# Side-chain changes in an antibody against a crAss001_48 related protein

The target, a crAss001_48 related protein from Limosilactobacillus: MIKENEPDYIKRMHEELDMLGLRIEKLKAFYNTRYMRRLPEFTCYLMKKQLKLMKAYQETLKLRIKYEESEVKEHEESTGE

The starting antibody Fv: VH: QVQLQESGPGLVKPSETLSLTCTVSGFSVSSYVHHWVRQAPGKGLEWLGVIYRSGLTFYNTPFTSRLTISVDTSKNQFSLKLSSVTAADTAVYYCARDHITALDHWGQGTLVTVSS VL: EIVLTQSPDFQSVTPKEKVTITCRASQSVESDLHWYQQKPDQSPKLLIKHATPLESGIPSRFSGSGSGTDFTLTINSLEAEDAATYYCQQSMSLPWTFGQGTKLEIK

A model of the two together, with the target as the first chain:
Amino acid sequence: MIKENEPDYIKRMHEELDMLGLRIEKLKAFYNTRYMRRLPEFTCYLMKKQLKLMKAYQETLKLRIKYEESEVKEHEESTGE
Amino acid sequence: QVQLQESGPGLVKPSETLSLTCTVSGFSVSSYVHHWVRQAPGKGLEWLGVIYRSGLTFYNTPFTSRLTISVDTSKNQFSLKLSSVTAADTAVYYCARDHITALDHWGQGTLVTVSS
Amino acid sequence: EIVLTQSPDFQSVTPKEKVTITCRASQSVESDLHWYQQKPDQSPKLLIKHATPLESGIPSRFSGSGSGTDFTLTINSLEAEDAATYYCQQSMSLPWTFGQGTKLEIK
């Protein structure tokens, strides 16, 4: 019920969260390969930094979704819908 | 109300394919991320895999060659197939709904026994 | 893969006592750690999501704390109905993993 009436921007945030999670896993998998032993130190540093930033975005996105969904539910309860 | 219910054969012969369906109600199967989890008798919980809203899947390492998870939106269902089963695959199988990476609703579970 | 180690494996407890169950992750899971209760012959039930927030309908005697690698589930005044096996689970990395479980029994 709530998902069927969910605003499009909330649906897009859920899709973004799914894809971000998979991109994080792909980067982790590459970071742990034997190919990492052959990359310049600065490249490894940047990839580790990229992973940290993607995780921070993921955490923020989870919180945004929780907040926006609670606002939609609160509005529907106020209007009796 | 949100409900998930597993269904399928309770007995599967070794080397055959275990096939289960999770029927969901109170929400659209396409609106959530879904998981399969199993529990061998007297043992802990073992995560099997996930199917995302896009239809993309990720399977736990021991199962990557044997496991398929799929969705049938028209029936409001998602399914599990595990090929080449052995006695080690005997377990209670649970389907579960994922909301923002927490498994907030679970099916009642169905015991599948692998025996000749 | 992230290994979750719970402590203790088993605990026999008296009603009204405070119970503490711990979960240690082999690497940081930040706050992506969840707690489930499983009563005999029942499916798991979500108690606490993302380390601290209680799931709707869960009694306030349950609480979660921790971040990173060390997490705690606390039952402040144990009720007889709390006899169950408790699992922690991380959603930080695929594959998702569960702790081995902590079984609570009533004396």

The site is largely helical and rich in charge. Target Leu17, Leu22 and Ile65 offer nonpolar surface among His14, the acidic Asp18, Glu25, Glu59 and Glu69, and the basic Lys28, Lys55, Lys62 and Lys66.

Antibody residues are labelled heavy or light and numbered sequentially along each chain. Each trial alters the best design so far, called the reference. All structures and shifts in binding are computed, and none has been checked by experiment.

## Trial 1: heavy Tyr52Lys

Does heavy Tyr52Lys enhance predicted affinity over the reference?

Result: No, it diminishes it. The tyrosine rests against target Asp18 and Leu22, while the lysine variant cannot be placed reliably. A flexible chain probably substitutes poorly for the broad ring.

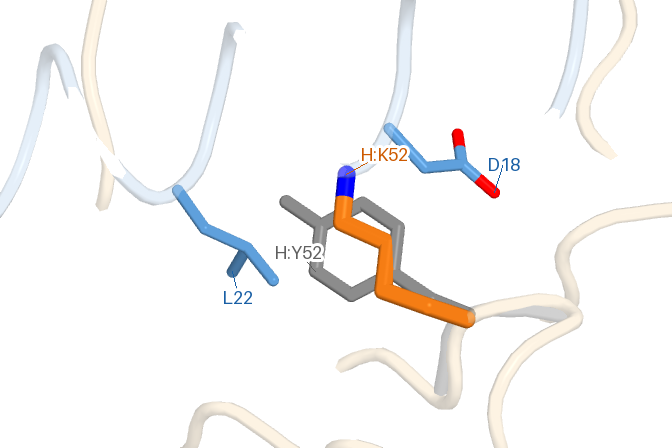
Heavy Tyr52Lys near target Asp18 and Leu22, with the old side chain gray, the new one orange and target residues blue. Here and below, any dashes link polar atoms that lie close in one sampled model; some don't hold up in repeat predictions, and the text doesn't count them.

## Trial 2: heavy Arg53Gln

With heavy Arg53Gln, would predicted binding suffer?

Result: Yes, it would. The arginine forms a salt bridge with target Asp18 and lies against target His14, hydrogen bonding to it. The variant's geometry is uncertain, but neutral glutamine cannot form a salt bridge.

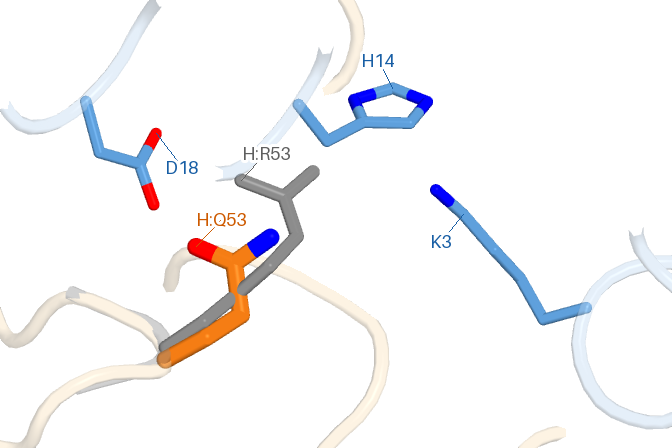
Heavy Arg53Gln overlaid on the reference pose, with target Lys3, His14 and Asp18.

## Trial 3: heavy Leu56Gln

Is heavy Leu56Gln expected to give a better binder?

Result: Yes, and it becomes the reference. Leucine contacts target Met19 and Leu22, whereas glutamine keeps only Leu22. These contacts do not explain the gain.

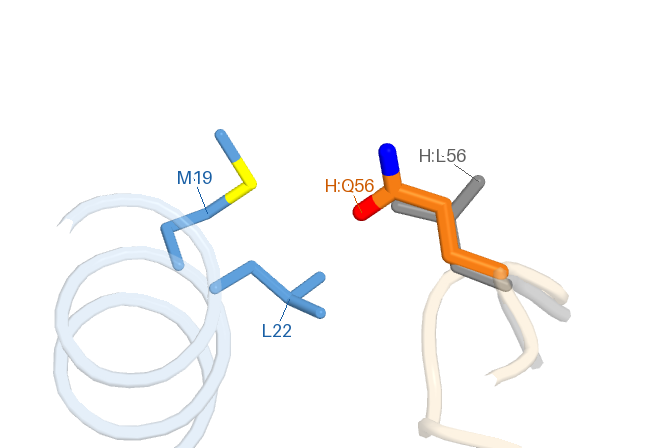
Heavy Leu56Gln with target Met19 and Leu22.

## Trial 4: light Pro53Glu

Does light Pro53Glu favour or disfavour modelled binding?

Result: It favours it, and is carried forward. Proline has no consistent target contact, but glutamate forms a salt bridge with target Lys66, the likely source of the gain. Light His50 also picks up a hydrogen bond to that lysine, while heavy Thr101 loses contact with target Lys62.

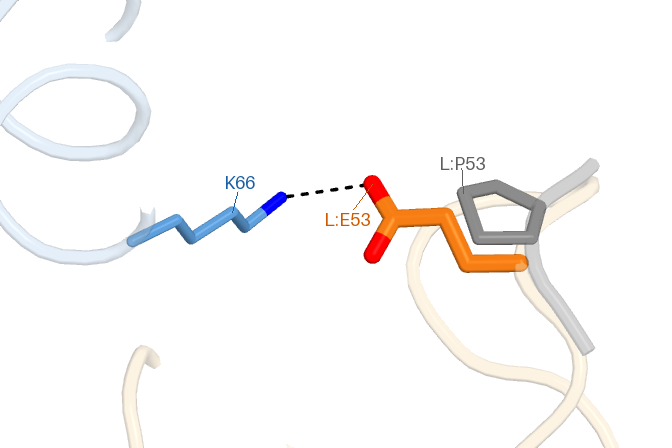
Light Pro53Glu with target Lys66.

## Trial 5: heavy Tyr52Arg

Does the heavy Tyr52Arg variant show enhanced computed affinity?

Result: No, greatly diminished. The ring against target Asp18 and Leu22 is gone, and no dependable arrangement emerges. A nearby acid is apparently not enough to make a positive side chain suitable.

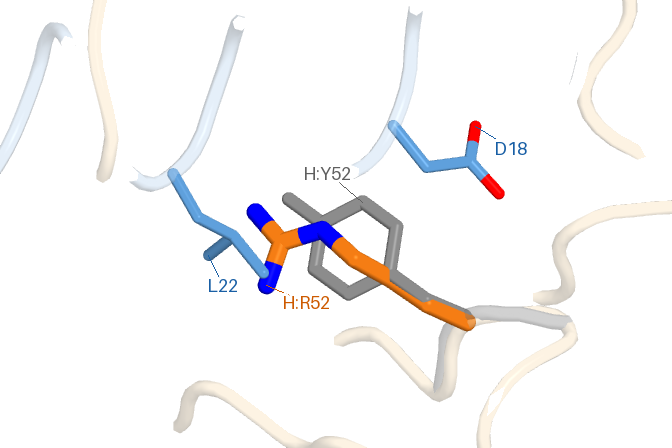
Heavy Tyr52Arg overlaid on the reference pose, with target Asp18 and Leu22.

## Trial 6: heavy Val33Ile

Would heavy Val33Ile harm predicted binding?

Result: Yes, severely. Valine only grazes target Asp18, while isoleucine presses against it. The extra nonpolar bulk may crowd an acid that heavy Tyr52 and Arg53 already engage, so more contact need not help.

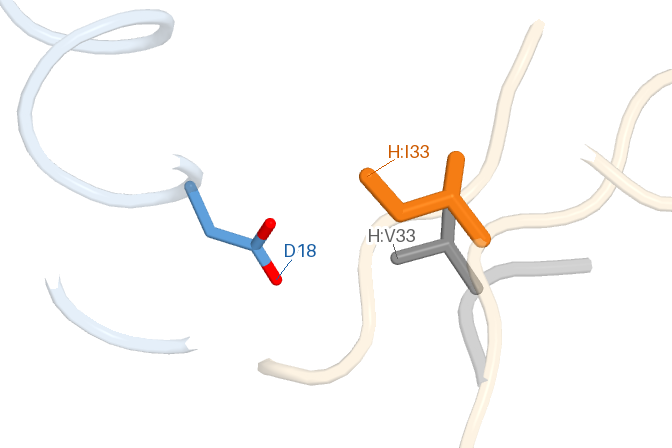
Heavy Val33Ile with target Asp18.

## Trial 7: heavy Ser28Arg

Would choosing heavy Ser28Arg give a better predicted binder?

Result: No, a roughly equivalent one, so the reference stands. Serine brushes target Glu4, in a loop, and arginine merely brushes target Met1. The added charge finds no steady partner.

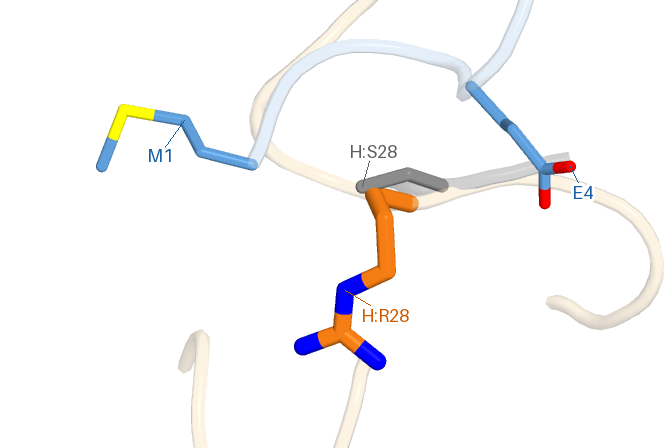
Heavy Ser28Arg with target Met1 and Glu4.

## Trial 8: light Glu53Thr

Does light Glu53Thr favour or disfavour computed binding?

Result: It disfavours it, and glutamate stays. The salt bridge with target Lys66 gives way to a hydrogen bond, and light His50 loses its own bond to that lysine. This suggests that charge matters here beyond simple polarity.

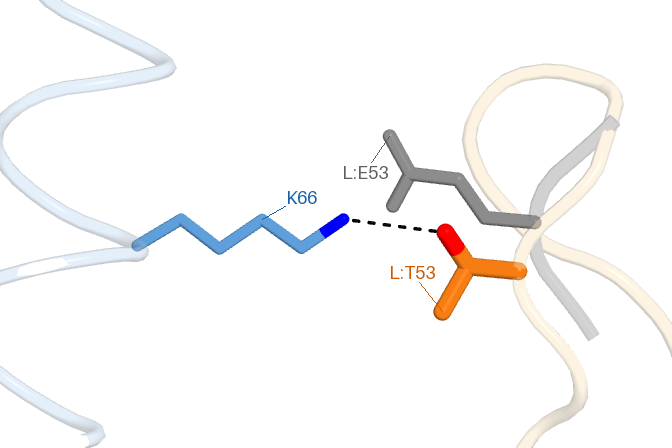
Light Glu53Thr with target Lys66.

## Trial 9: heavy Val33Tyr and heavy Arg53Ser

Do heavy Val33Tyr and heavy Arg53Ser together enhance predicted affinity?

Result: No, they sharply diminish it. A large ring replaces the valine beside target Asp18, and the arginine that holds target His14 and Asp18 is removed. Crowding and lost charge pairing are both plausible, but the variant's placement is uncertain and the effects cannot be separated.

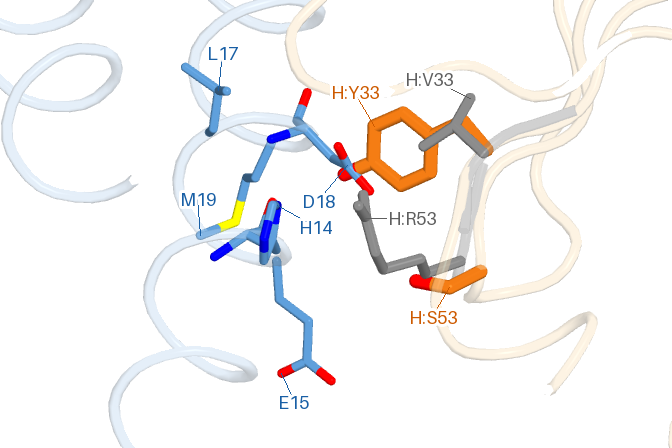
Heavy Val33Tyr and Arg53Ser overlaid on the reference pose, with target His14, Glu15, Leu17, Asp18 and Met19.

## Trial 10: heavy Gly26Phe

With heavy Gly26Phe, would modelled binding suffer?

Result: No, it would hold about steady, and the reference is unchanged. Neither residue makes lasting contact with the target, so the ring seems to have nothing to contribute.

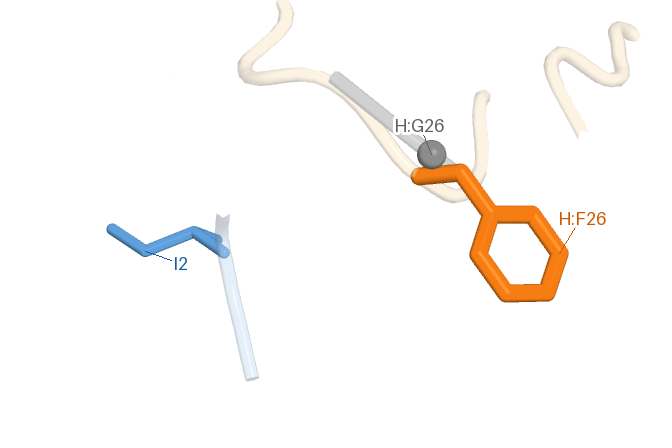
Heavy Gly26Phe with target Ile2.

## Trial 11: heavy Arg53Gln

Is heavy Arg53Gln expected to give a better binder when made in the present reference?

Result: No, a far worse one. The arginine's bonds to target His14 and Asp18 are again given up, and the glutamine's position is unresolved. The changes adopted since Trial 2 apparently do not compensate.

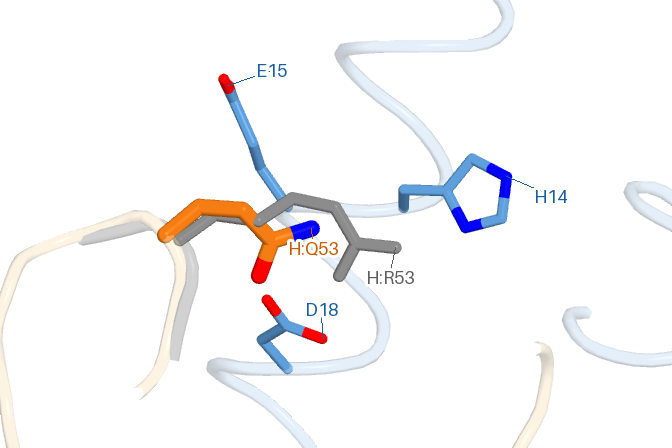
Heavy Arg53Gln overlaid on the reference pose, with target His14, Glu15 and Asp18.

## Trial 12: heavy Tyr52Leu

Does heavy Tyr52Leu favour or disfavour predicted binding?

Result: It strongly disfavours it. Leucine keeps the tyrosine's contact with target Leu22 but loses target Asp18. Nonpolar character alone seems insufficient without the reach and shape of tyrosine.

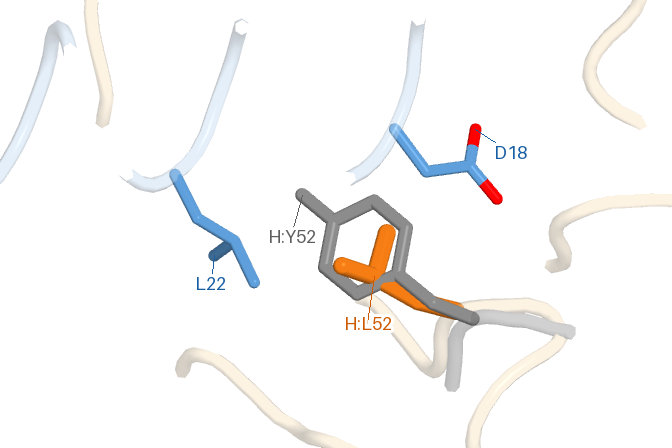
Heavy Tyr52Leu with target Asp18 and Leu22.

## Trial 13: heavy Ser28Leu

Does the heavy Ser28Leu variant show enhanced modelled affinity?

Result: No, comparable, and serine stays. Leucine settles against target Ile2 and Glu4, where serine only skims Glu4. Chain ends are often mobile, which may make such contacts worth little.

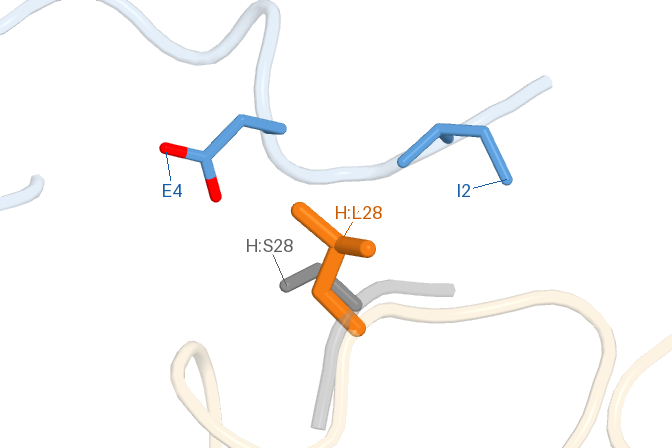
Heavy Ser28Leu with target Ile2 and Glu4.

## Trial 14: heavy Phe58Lys and light Met92Glu

With heavy Phe58Lys and light Met92Glu, would predicted binding suffer?

Result: No, it would improve, and both enter the reference. Heavy Lys58 lies against target Leu22, whereas phenylalanine has no steady contact. Light Glu92 keeps the backbone hydrogen bond to target Lys28 and trades methionine's packing against target Lys55 for salt bridges with both lysines. An acid suits this basic patch, but neither change is tested alone, so the credit belongs to the pair.

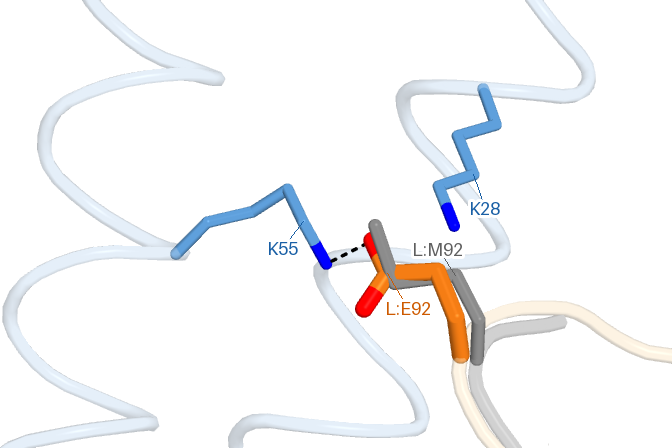
Light Met92Glu with target Lys28 and Lys55.

## Trial 15: light Asp32Thr and light Ser93Lys

Would choosing light Asp32Thr with light Ser93Lys give a better predicted binder?

Result: No, a much worse one. Threonine removes the aspartate's unfavourable charge near target Glu59, but also its salt bridge with target Lys62. Lysine loses the serine's hydrogen bond to target Lys28 and only grazes that residue and target Glu25. Either loss, or both, could be responsible.

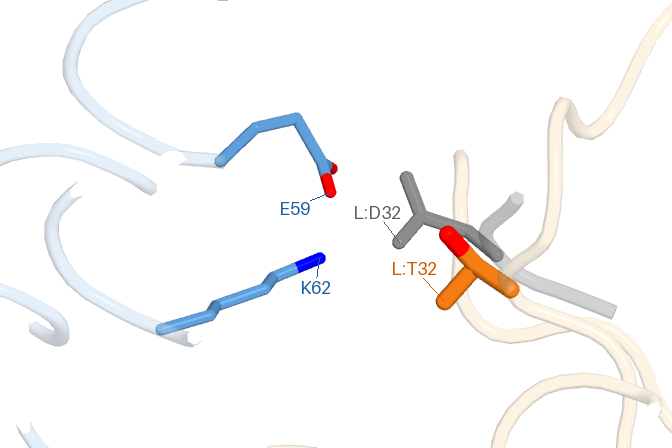
Light Asp32Thr with target Glu59 and Lys62.

## Trial 16: heavy Tyr52Thr and light Leu94Phe

Do heavy Tyr52Thr and light Leu94Phe favour or disfavour computed binding?

Result: They strongly disfavour it. Unlike tyrosine, threonine scarcely reaches target Asp18 and Leu22, and heavy Lys58 loses its contact with the latter. Light Phe94 still rests against target Glu25 but lacks the leucine's backbone hydrogen bond. Earlier trials cast suspicion on removing the tyrosine, though both changes may contribute.

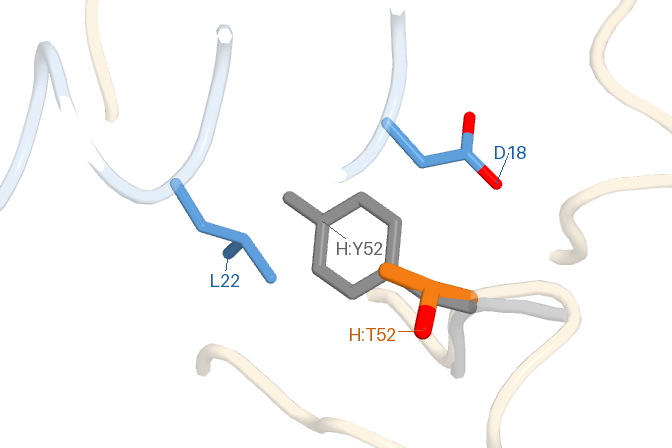
Heavy Tyr52Thr with target Asp18 and Leu22.

## The resulting design

The best design overall: VH: QVQLQESGPGLVKPSETLSLTCTVSGFSVSSYVHHWVRQAPGKGLEWLGVIYRSGQTKYNTPFTSRLTISVDTSKNQFSLKLSSVTAADTAVYYCARDHITALDHWGQGTLVTVSS VL: EIVLTQSPDFQSVTPKEKVTITCRASQSVESDLHWYQQKPDQSPKLLIKHATELESGIPSRFSGSGSGTDFTLTINSLEAEDAATYYCQQSESLPWTFGQGTKLEIK

It carries heavy Leu56Gln and Phe58Lys with light Pro53Glu and Met92Glu. It is predicted to bind far better than the start, and confidence in its modelled interface is moderate.

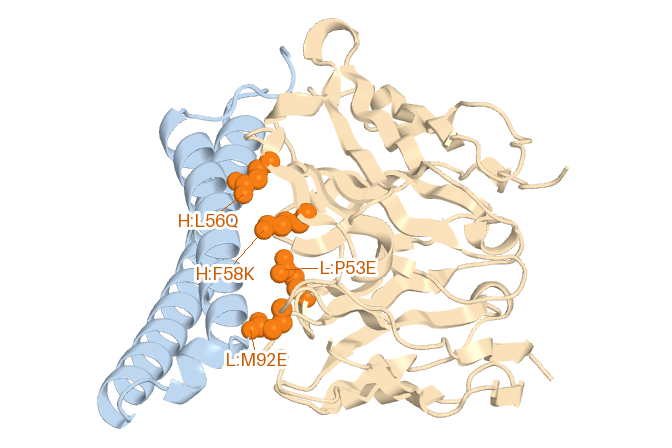
The whole complex, with the target pale blue, the antibody pale orange and side chains that differ from the start as orange spheres.

## What this target wants

Around target His14, Asp18 and Leu22, the predictions favour the aromatic heavy Tyr52, the positive heavy Arg53 and the compact heavy Val33. Beside them, polar heavy Gln56 is preferred to leucine.

Facing the target's lysines, they favour acids: light Glu53 for Lys66 and, on evidence from paired changes, light Glu92 for Lys28 and Lys55 and light Asp32 for Lys62. Heavy Lys58 and the hydrogen bonding light Ser93 and Leu94 likewise have support only from pairs. Heavy His99 bonds to target Glu69, and nonpolar heavy Ile100 lies against target His14, Lys62, Ile65 and Lys66, but neither is varied.

The predictions argue against replacing heavy Tyr52, enlarging heavy Val33 or trading salt bridges for neutral side chains, and show no clear reward for added bulk at heavy positions 26 and 28.